User: What surface does this nanobody cover on its target, the transcobalamin-like C-terminal domain-containing protein from Leptonema illini?

Target: MQPIRIILTGLIALTLLQCGKEPSAPQTSGEVTVEITGKTLTGTIVSGATLLETMDKLKAAGQIQFEASGTGEMTMVDSLNGQKNEGAGDTKRNWLYAHNGKLSPLGIGQLKLNPGDRITWCFVLWQDRESCK

Starting nanobody: QVQLQESGGGLVQAGGSLRLSCAASGYIFSTTSMGWYRQAPGKEREFVAAINPAGSTYYADSVKGRFTISRDNAKNTVYLQMNSLKPEDTAVYYCAAADFIRDLRIYWGQGTQVTVSS

Expert: It covers a patch of loops and short strands. The binder's framework and CDR2 meet the target's Thr71 to Met74, while CDR3 reaches across Met76, Pro105, Leu106 and Trp126. Numbering runs sequentially along each chain, without an antibody scheme. All structures and binding effects here come from computation, with nothing measured.

User: What does I106H do in the first trial?

Expert: It is expected to help. The binder's Ile106, in CDR3, rests only on the target's Met76. Histidine keeps that contact and hydrogen bonds to Ser69 and the Met74 backbone, so a ring with polar atoms seems to suit this partly polar spot. His106 enters the baseline, the best design so far.

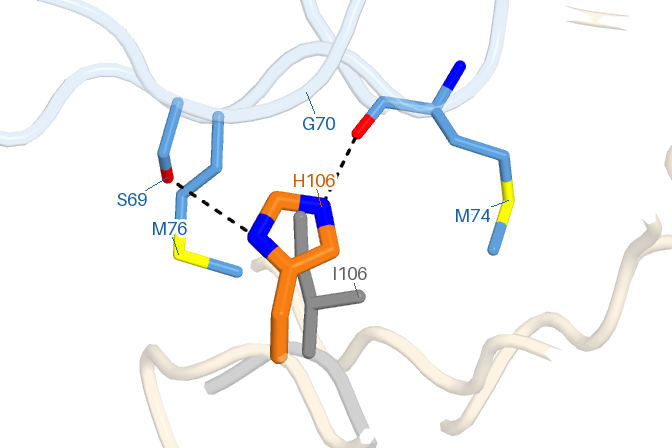
I106H near the target's Ser69, Met74 and Met76, with the old side chain gray, the new one orange and target residues blue. The close-ups each come from a single predicted structure, whose polar contacts are dashed; only those that persist from model to model count as bonds in the text.

User: And D103N, also in CDR3?

Expert: Predicted affinity falls sharply. Aspartate only grazes the target's Ala88, whereas asparagine hydrogen bonds to Asn85 and the backbones of Val77 and Trp95. Meanwhile the binder's Leu104 leaves target Asn94, and His106 packs less against Ser69. The new bonds may come at the expense of the loop's fit.

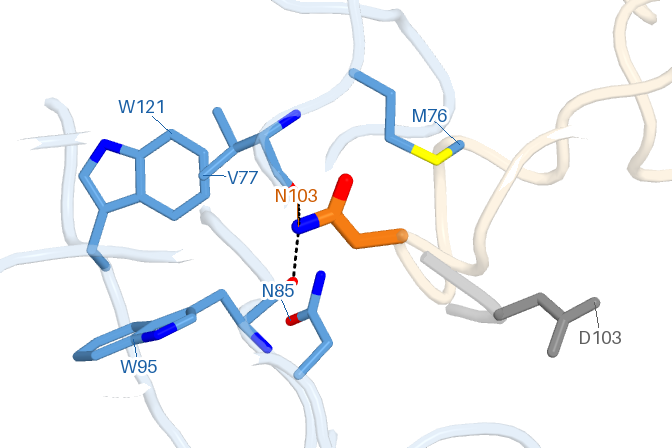
D103N near the target's Val77, Asn85 and Trp95, with the old binder laid onto the new pose.

User: How about P53V with I101L?

Expert: This variant is predicted to bind more weakly. In CDR2, valine reaches the target's Pro105, where proline has no lasting contact. In CDR3, leucine keeps isoleucine's hydrophobic partners, target Leu103, Pro105 and Trp126, and adds Ser104. The binder's His106 loses its bond to Ser69, which may matter, but neither swap can be singled out.

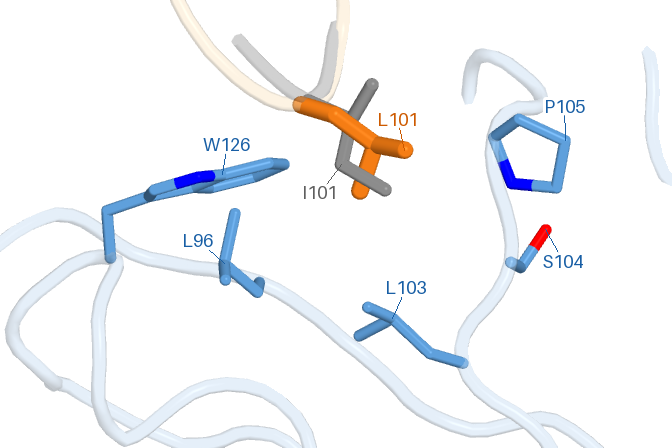
I101L beside the target's Leu103, Ser104, Pro105 and Trp126.

User: What if D103N comes with L104R?

Expert: Predicted affinity is lower than the baseline's. Arginine retains leucine's contact with the target's Asn94, adds Met76, and bonds to the Val77 and Trp95 backbones. The binder's Asn103 now sits against Ala88 and bonds to the Gly89 backbone. These added contacts do not explain the decline.

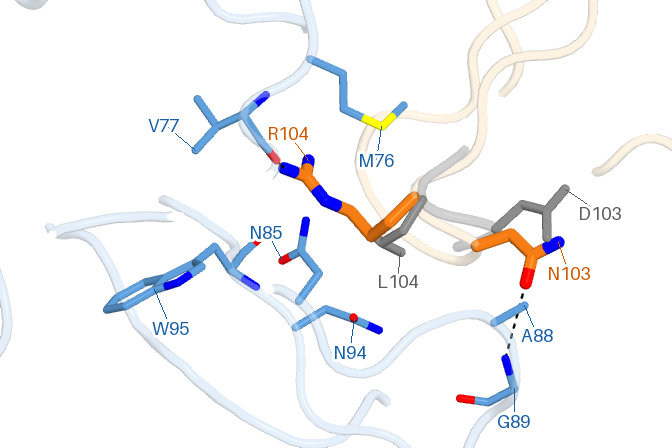
L104R and D103N near the target's Val77, Ala88, Gly89 and Trp95.

User: What about S33Y and G35S in CDR1?

Expert: They are expected to hurt badly. Tyrosine trades serine's hydrogen bond to the target's Gln110 for one to Glu73, while position 35 still only brushes Met74. The binder's Phe47 and Ala50 come away from Met74, and Tyr58 from Gln110, suggesting that the added bulk pushes these surfaces apart.

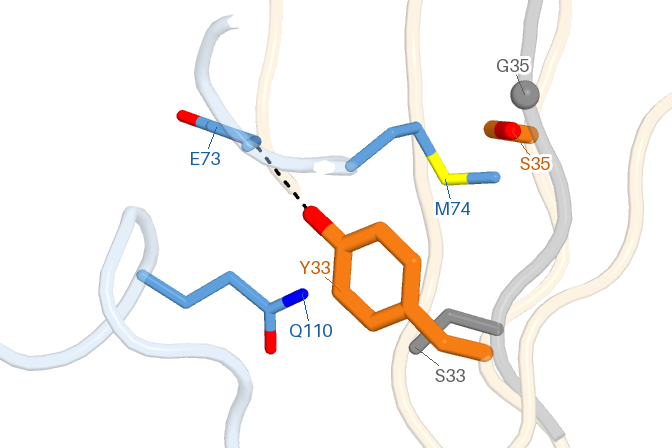
S33Y and G35S beside the target's Glu73, Met74 and Gln110.

User: And T31I together with H106I?

Expert: That is expected to be a much weaker binder. In CDR1, Ile31 skims the target's Pro105, where threonine has no stable partner. Ile106 keeps Met76 but cannot make histidine's bonds to Ser69 and the Met74 backbone. Given the first trial, that loss probably contributes.

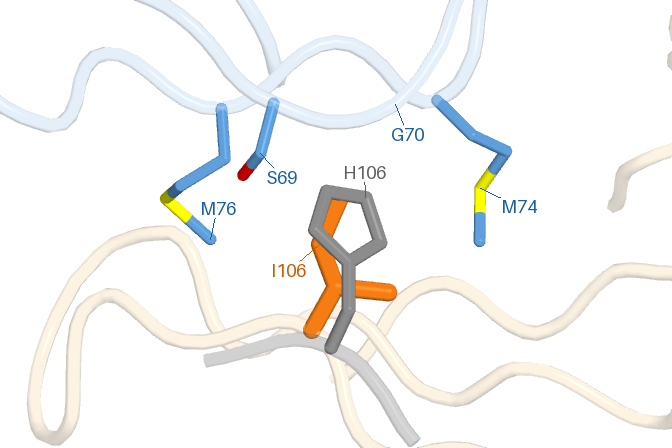
H106I near the target's Ser69, Gly70, Met74 and Met76.

User: How do M34I and F100L fare?

Expert: Predicted affinity drops steeply. The binder's Met34 hardly meets the target, but Phe100 in CDR3 lies against target Met74, Met76, Leu106 and Gly107. The variant cannot be placed reliably, so its contacts are unknown. Losing that broad ring is a plausible cause, though M34I may share the blame.

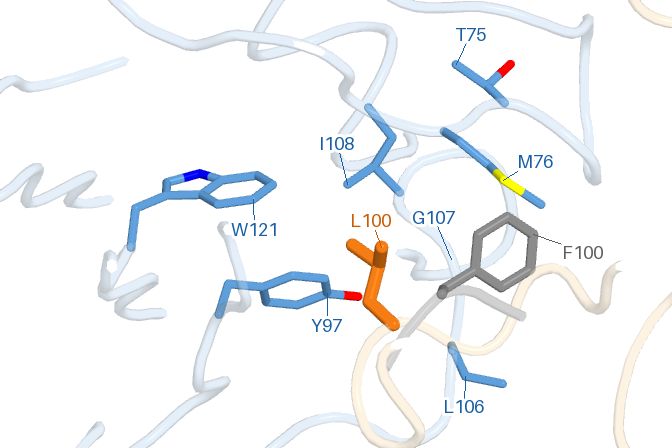
F100L near the target's Met76, Leu106 and Gly107.

User: What happens with R105E and H106Y?

Expert: Predicted affinity rises, and both swaps join the baseline. Tyrosine preserves histidine's packing on the target's Ser69 and Met76 and its bond to the Met74 backbone. It gives up the Ser69 bond but also covers Gly70 and Met74. Arginine at 105 grazes Met76, and glutamate just as lightly meets Met76, Gly87 and Ala88. The larger ring looks the likelier contributor, although this trial cannot separate them.

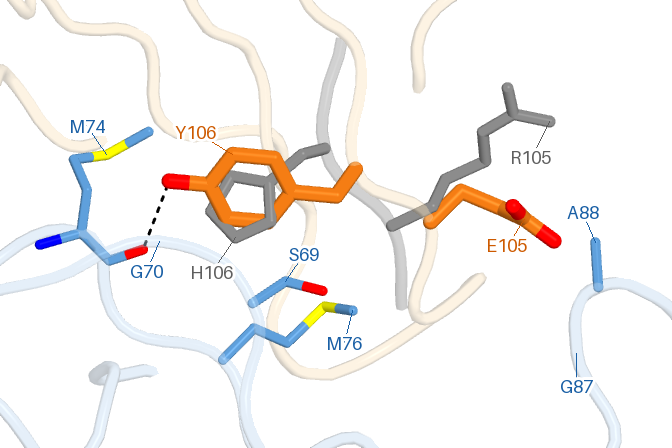
H106Y and R105E near the target's Ser69, Gly70, Met74, Met76 and Ala88.

User: And F100I by itself?

Expert: It is predicted to bind far more weakly. Isoleucine keeps only the target's Gly107, losing phenylalanine's hold on Met74, Met76 and Leu106. Being hydrophobic is apparently not enough here: the site seems to need the ring's reach and flat face.

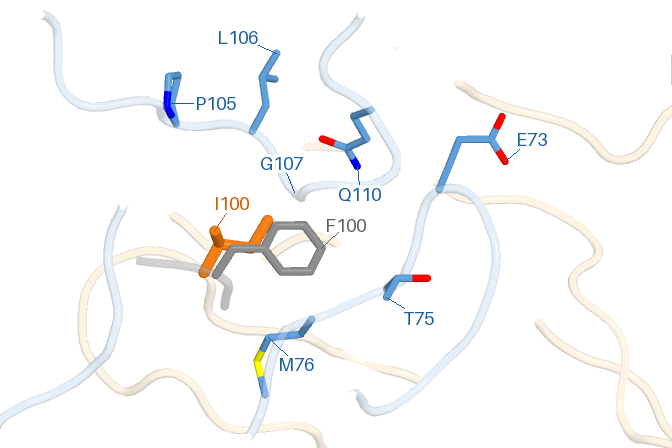
F100I near the target's Met76, Leu106 and Gly107.

User: What about G35Q with Y106W?

Expert: The pair is expected to hurt considerably. Gln35 lacks even glycine's faint contact with the target's Met74, and tryptophan retains only Met76 of tyrosine's partners. The binder's Tyr37 also loses its bond to the Thr71 backbone, and Phe47 leaves Glu73. Either larger side chain could be displacing the binder.

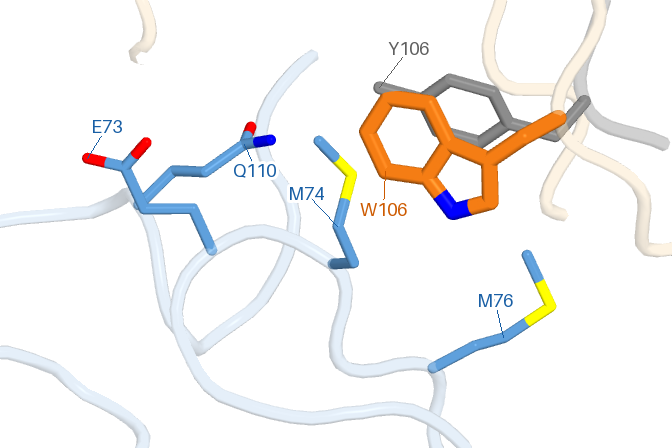
Y106W near the target's Glu73, Met74 and Met76, with the old binder laid onto the new pose.

User: And L104R with Y106I?

Expert: Predicted affinity is much lower. Arginine keeps the target's Asn94 and bonds to the Trp95 backbone, but gives up leucine's contacts with Met76 and Asn85. Isoleucine again touches only Met76, leaving Ser69, Gly70 and Met74. That fits a preference for a polar ring at binder position 106, though arginine may also cost something.

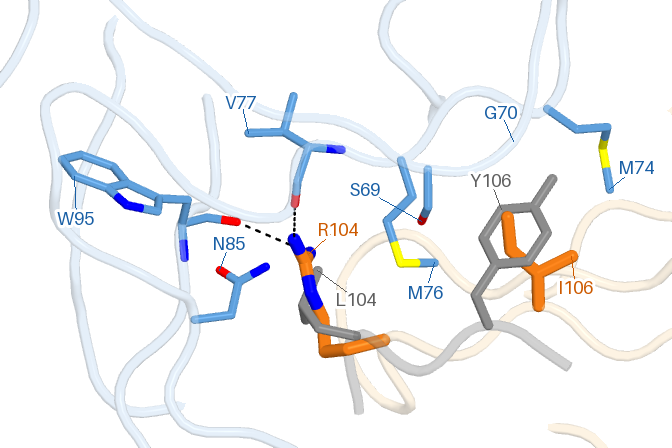
L104R and Y106I near the target's Ser69, Met74, Met76 and Trp95.

User: How do A97M and R102W do in CDR3?

Expert: They are expected to make a far weaker binder, and no dependable pose emerges. In the baseline, Ala97 grazes the target's Met74, while Arg102 leans on Trp126 and forms a salt bridge with Asp90. Tryptophan cannot supply that charge, and methionine may crowd the loop's base, but both explanations are tentative.

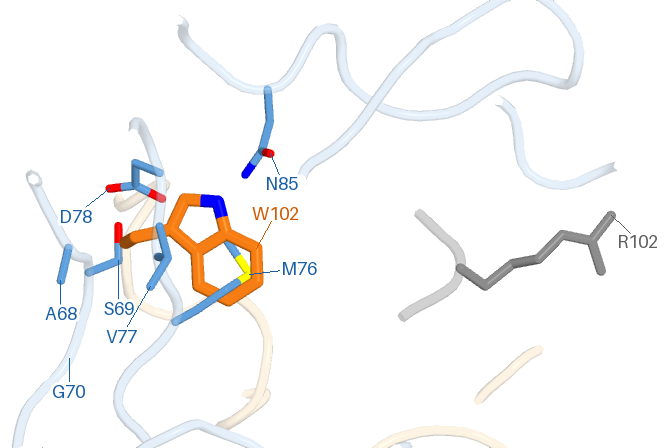
R102W near the target's Met76, Val77 and Asn85, with the variant laid onto the earlier design's pose.

User: What does G35H do alone?

Expert: Predicted affinity falls a long way, again without a trustworthy pose. The binder's Gly35 lies at the edge of contact with target Met74. Serine, glutamine and histidine here all appear in variants predicted to be much weaker, so glycine probably leaves room that the interface needs.

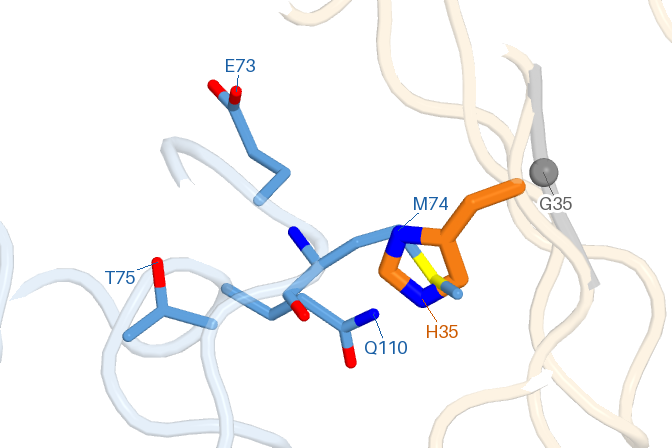
G35H near the target's Glu73, Met74 and Gln110, with the variant laid onto the earlier design's pose.

User: And A98I?

Expert: This swap is expected to hurt greatly. Alanine in CDR3 only brushes the target's Met74, whereas isoleucine presses on Met74 and Met76. The binder's Asp103 loses its packing on Ala88, but contacts mostly increase, so they leave the result unexplained. A branched side chain may strain the loop.

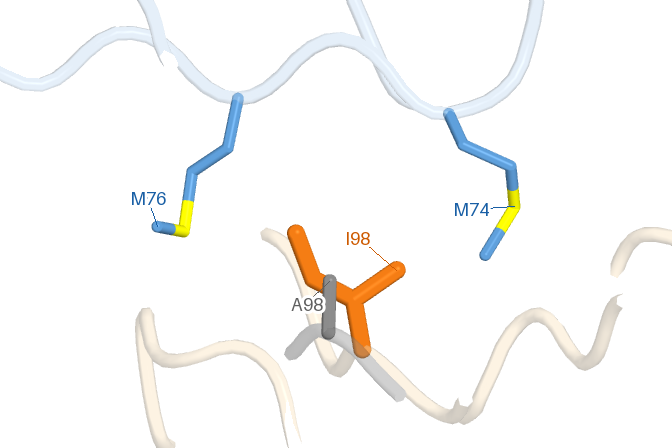
A98I beside the target's Met74 and Met76.

User: What about I101L with D103N?

Expert: The variant is predicted to bind more tightly and becomes the baseline. Leucine keeps isoleucine's contacts with the target's Leu103, Pro105 and Trp126. Asparagine leaves aspartate's place against Ala88 to bond with Asn85 and the Val77 and Trp95 backbones, and it also packs on Trp95. Its amide can donate hydrogen bonds, unlike a charged aspartate side chain. The binder's Asn52 gains a bond to target Gln110, while Arg102 loses its salt bridge.

Both swaps appear in earlier variants with lower predicted affinity, and Asn103 makes the same bonds in the second trial. The benefit therefore seems to depend on their pairing or on the binder's Glu105 and Tyr106.

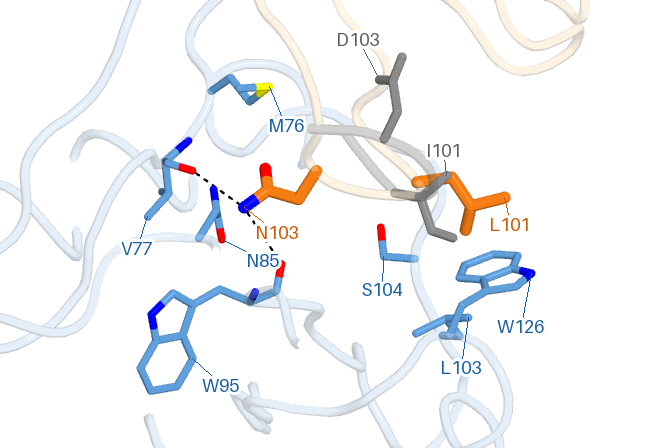
I101L and D103N near the target's Val77, Asn85, Trp95, Leu103 and Trp126.

User: Which design is best overall?

Expert: This latest baseline, carrying I101L, D103N, R105E and I106Y. Its modelled interface is confident, and its predicted affinity is far higher than the starting nanobody's.

Final nanobody: QVQLQESGGGLVQAGGSLRLSCAASGYIFSTTSMGWYRQAPGKEREFVAAINPAGSTYYADSVKGRFTISRDNAKNTVYLQMNSLKPEDTAVYYCAAADFLRNLEYYWGQGTQVTVSS

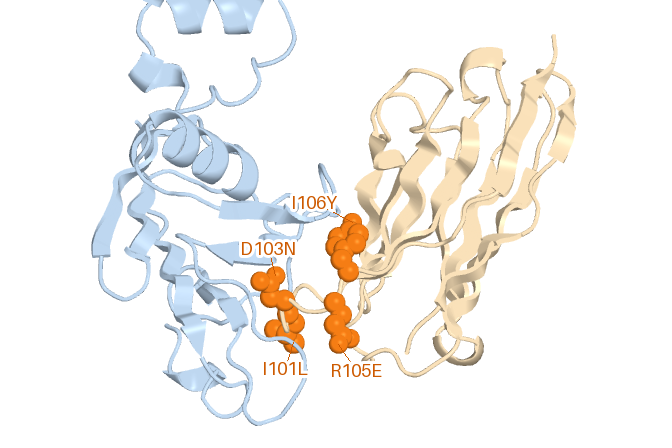
The whole final complex, with the target pale blue, the binder pale orange and side chains that differ from the start as orange spheres.

User: So what does this target want from a binder?

Expert: The predictions favor close packing around the target's Met74 and Met76. That means phenylalanine at binder position 100, and at 106 a ring that can bond to the Met74 backbone, such as tyrosine or histidine. The binder's Tyr37, Phe47 and Tyr58, never varied here, cover the target's Thr71, Glu73, Met74 and Gln110.

Leucine or isoleucine at binder position 101 suits the hydrophobic patch at target Pro105 and Trp126. Asparagine at binder position 103 can engage the exposed backbone of Val77 and Trp95, but is favored only alongside Leu101, Glu105 and Tyr106.

The predictions argue against enlarging the binder's Gly35 or Ala98 and against isoleucine at 100 or 106. On evidence from paired swaps only, they also disfavor bulk at 33 and 97, tryptophan at 102 or 106, and arginine at 104.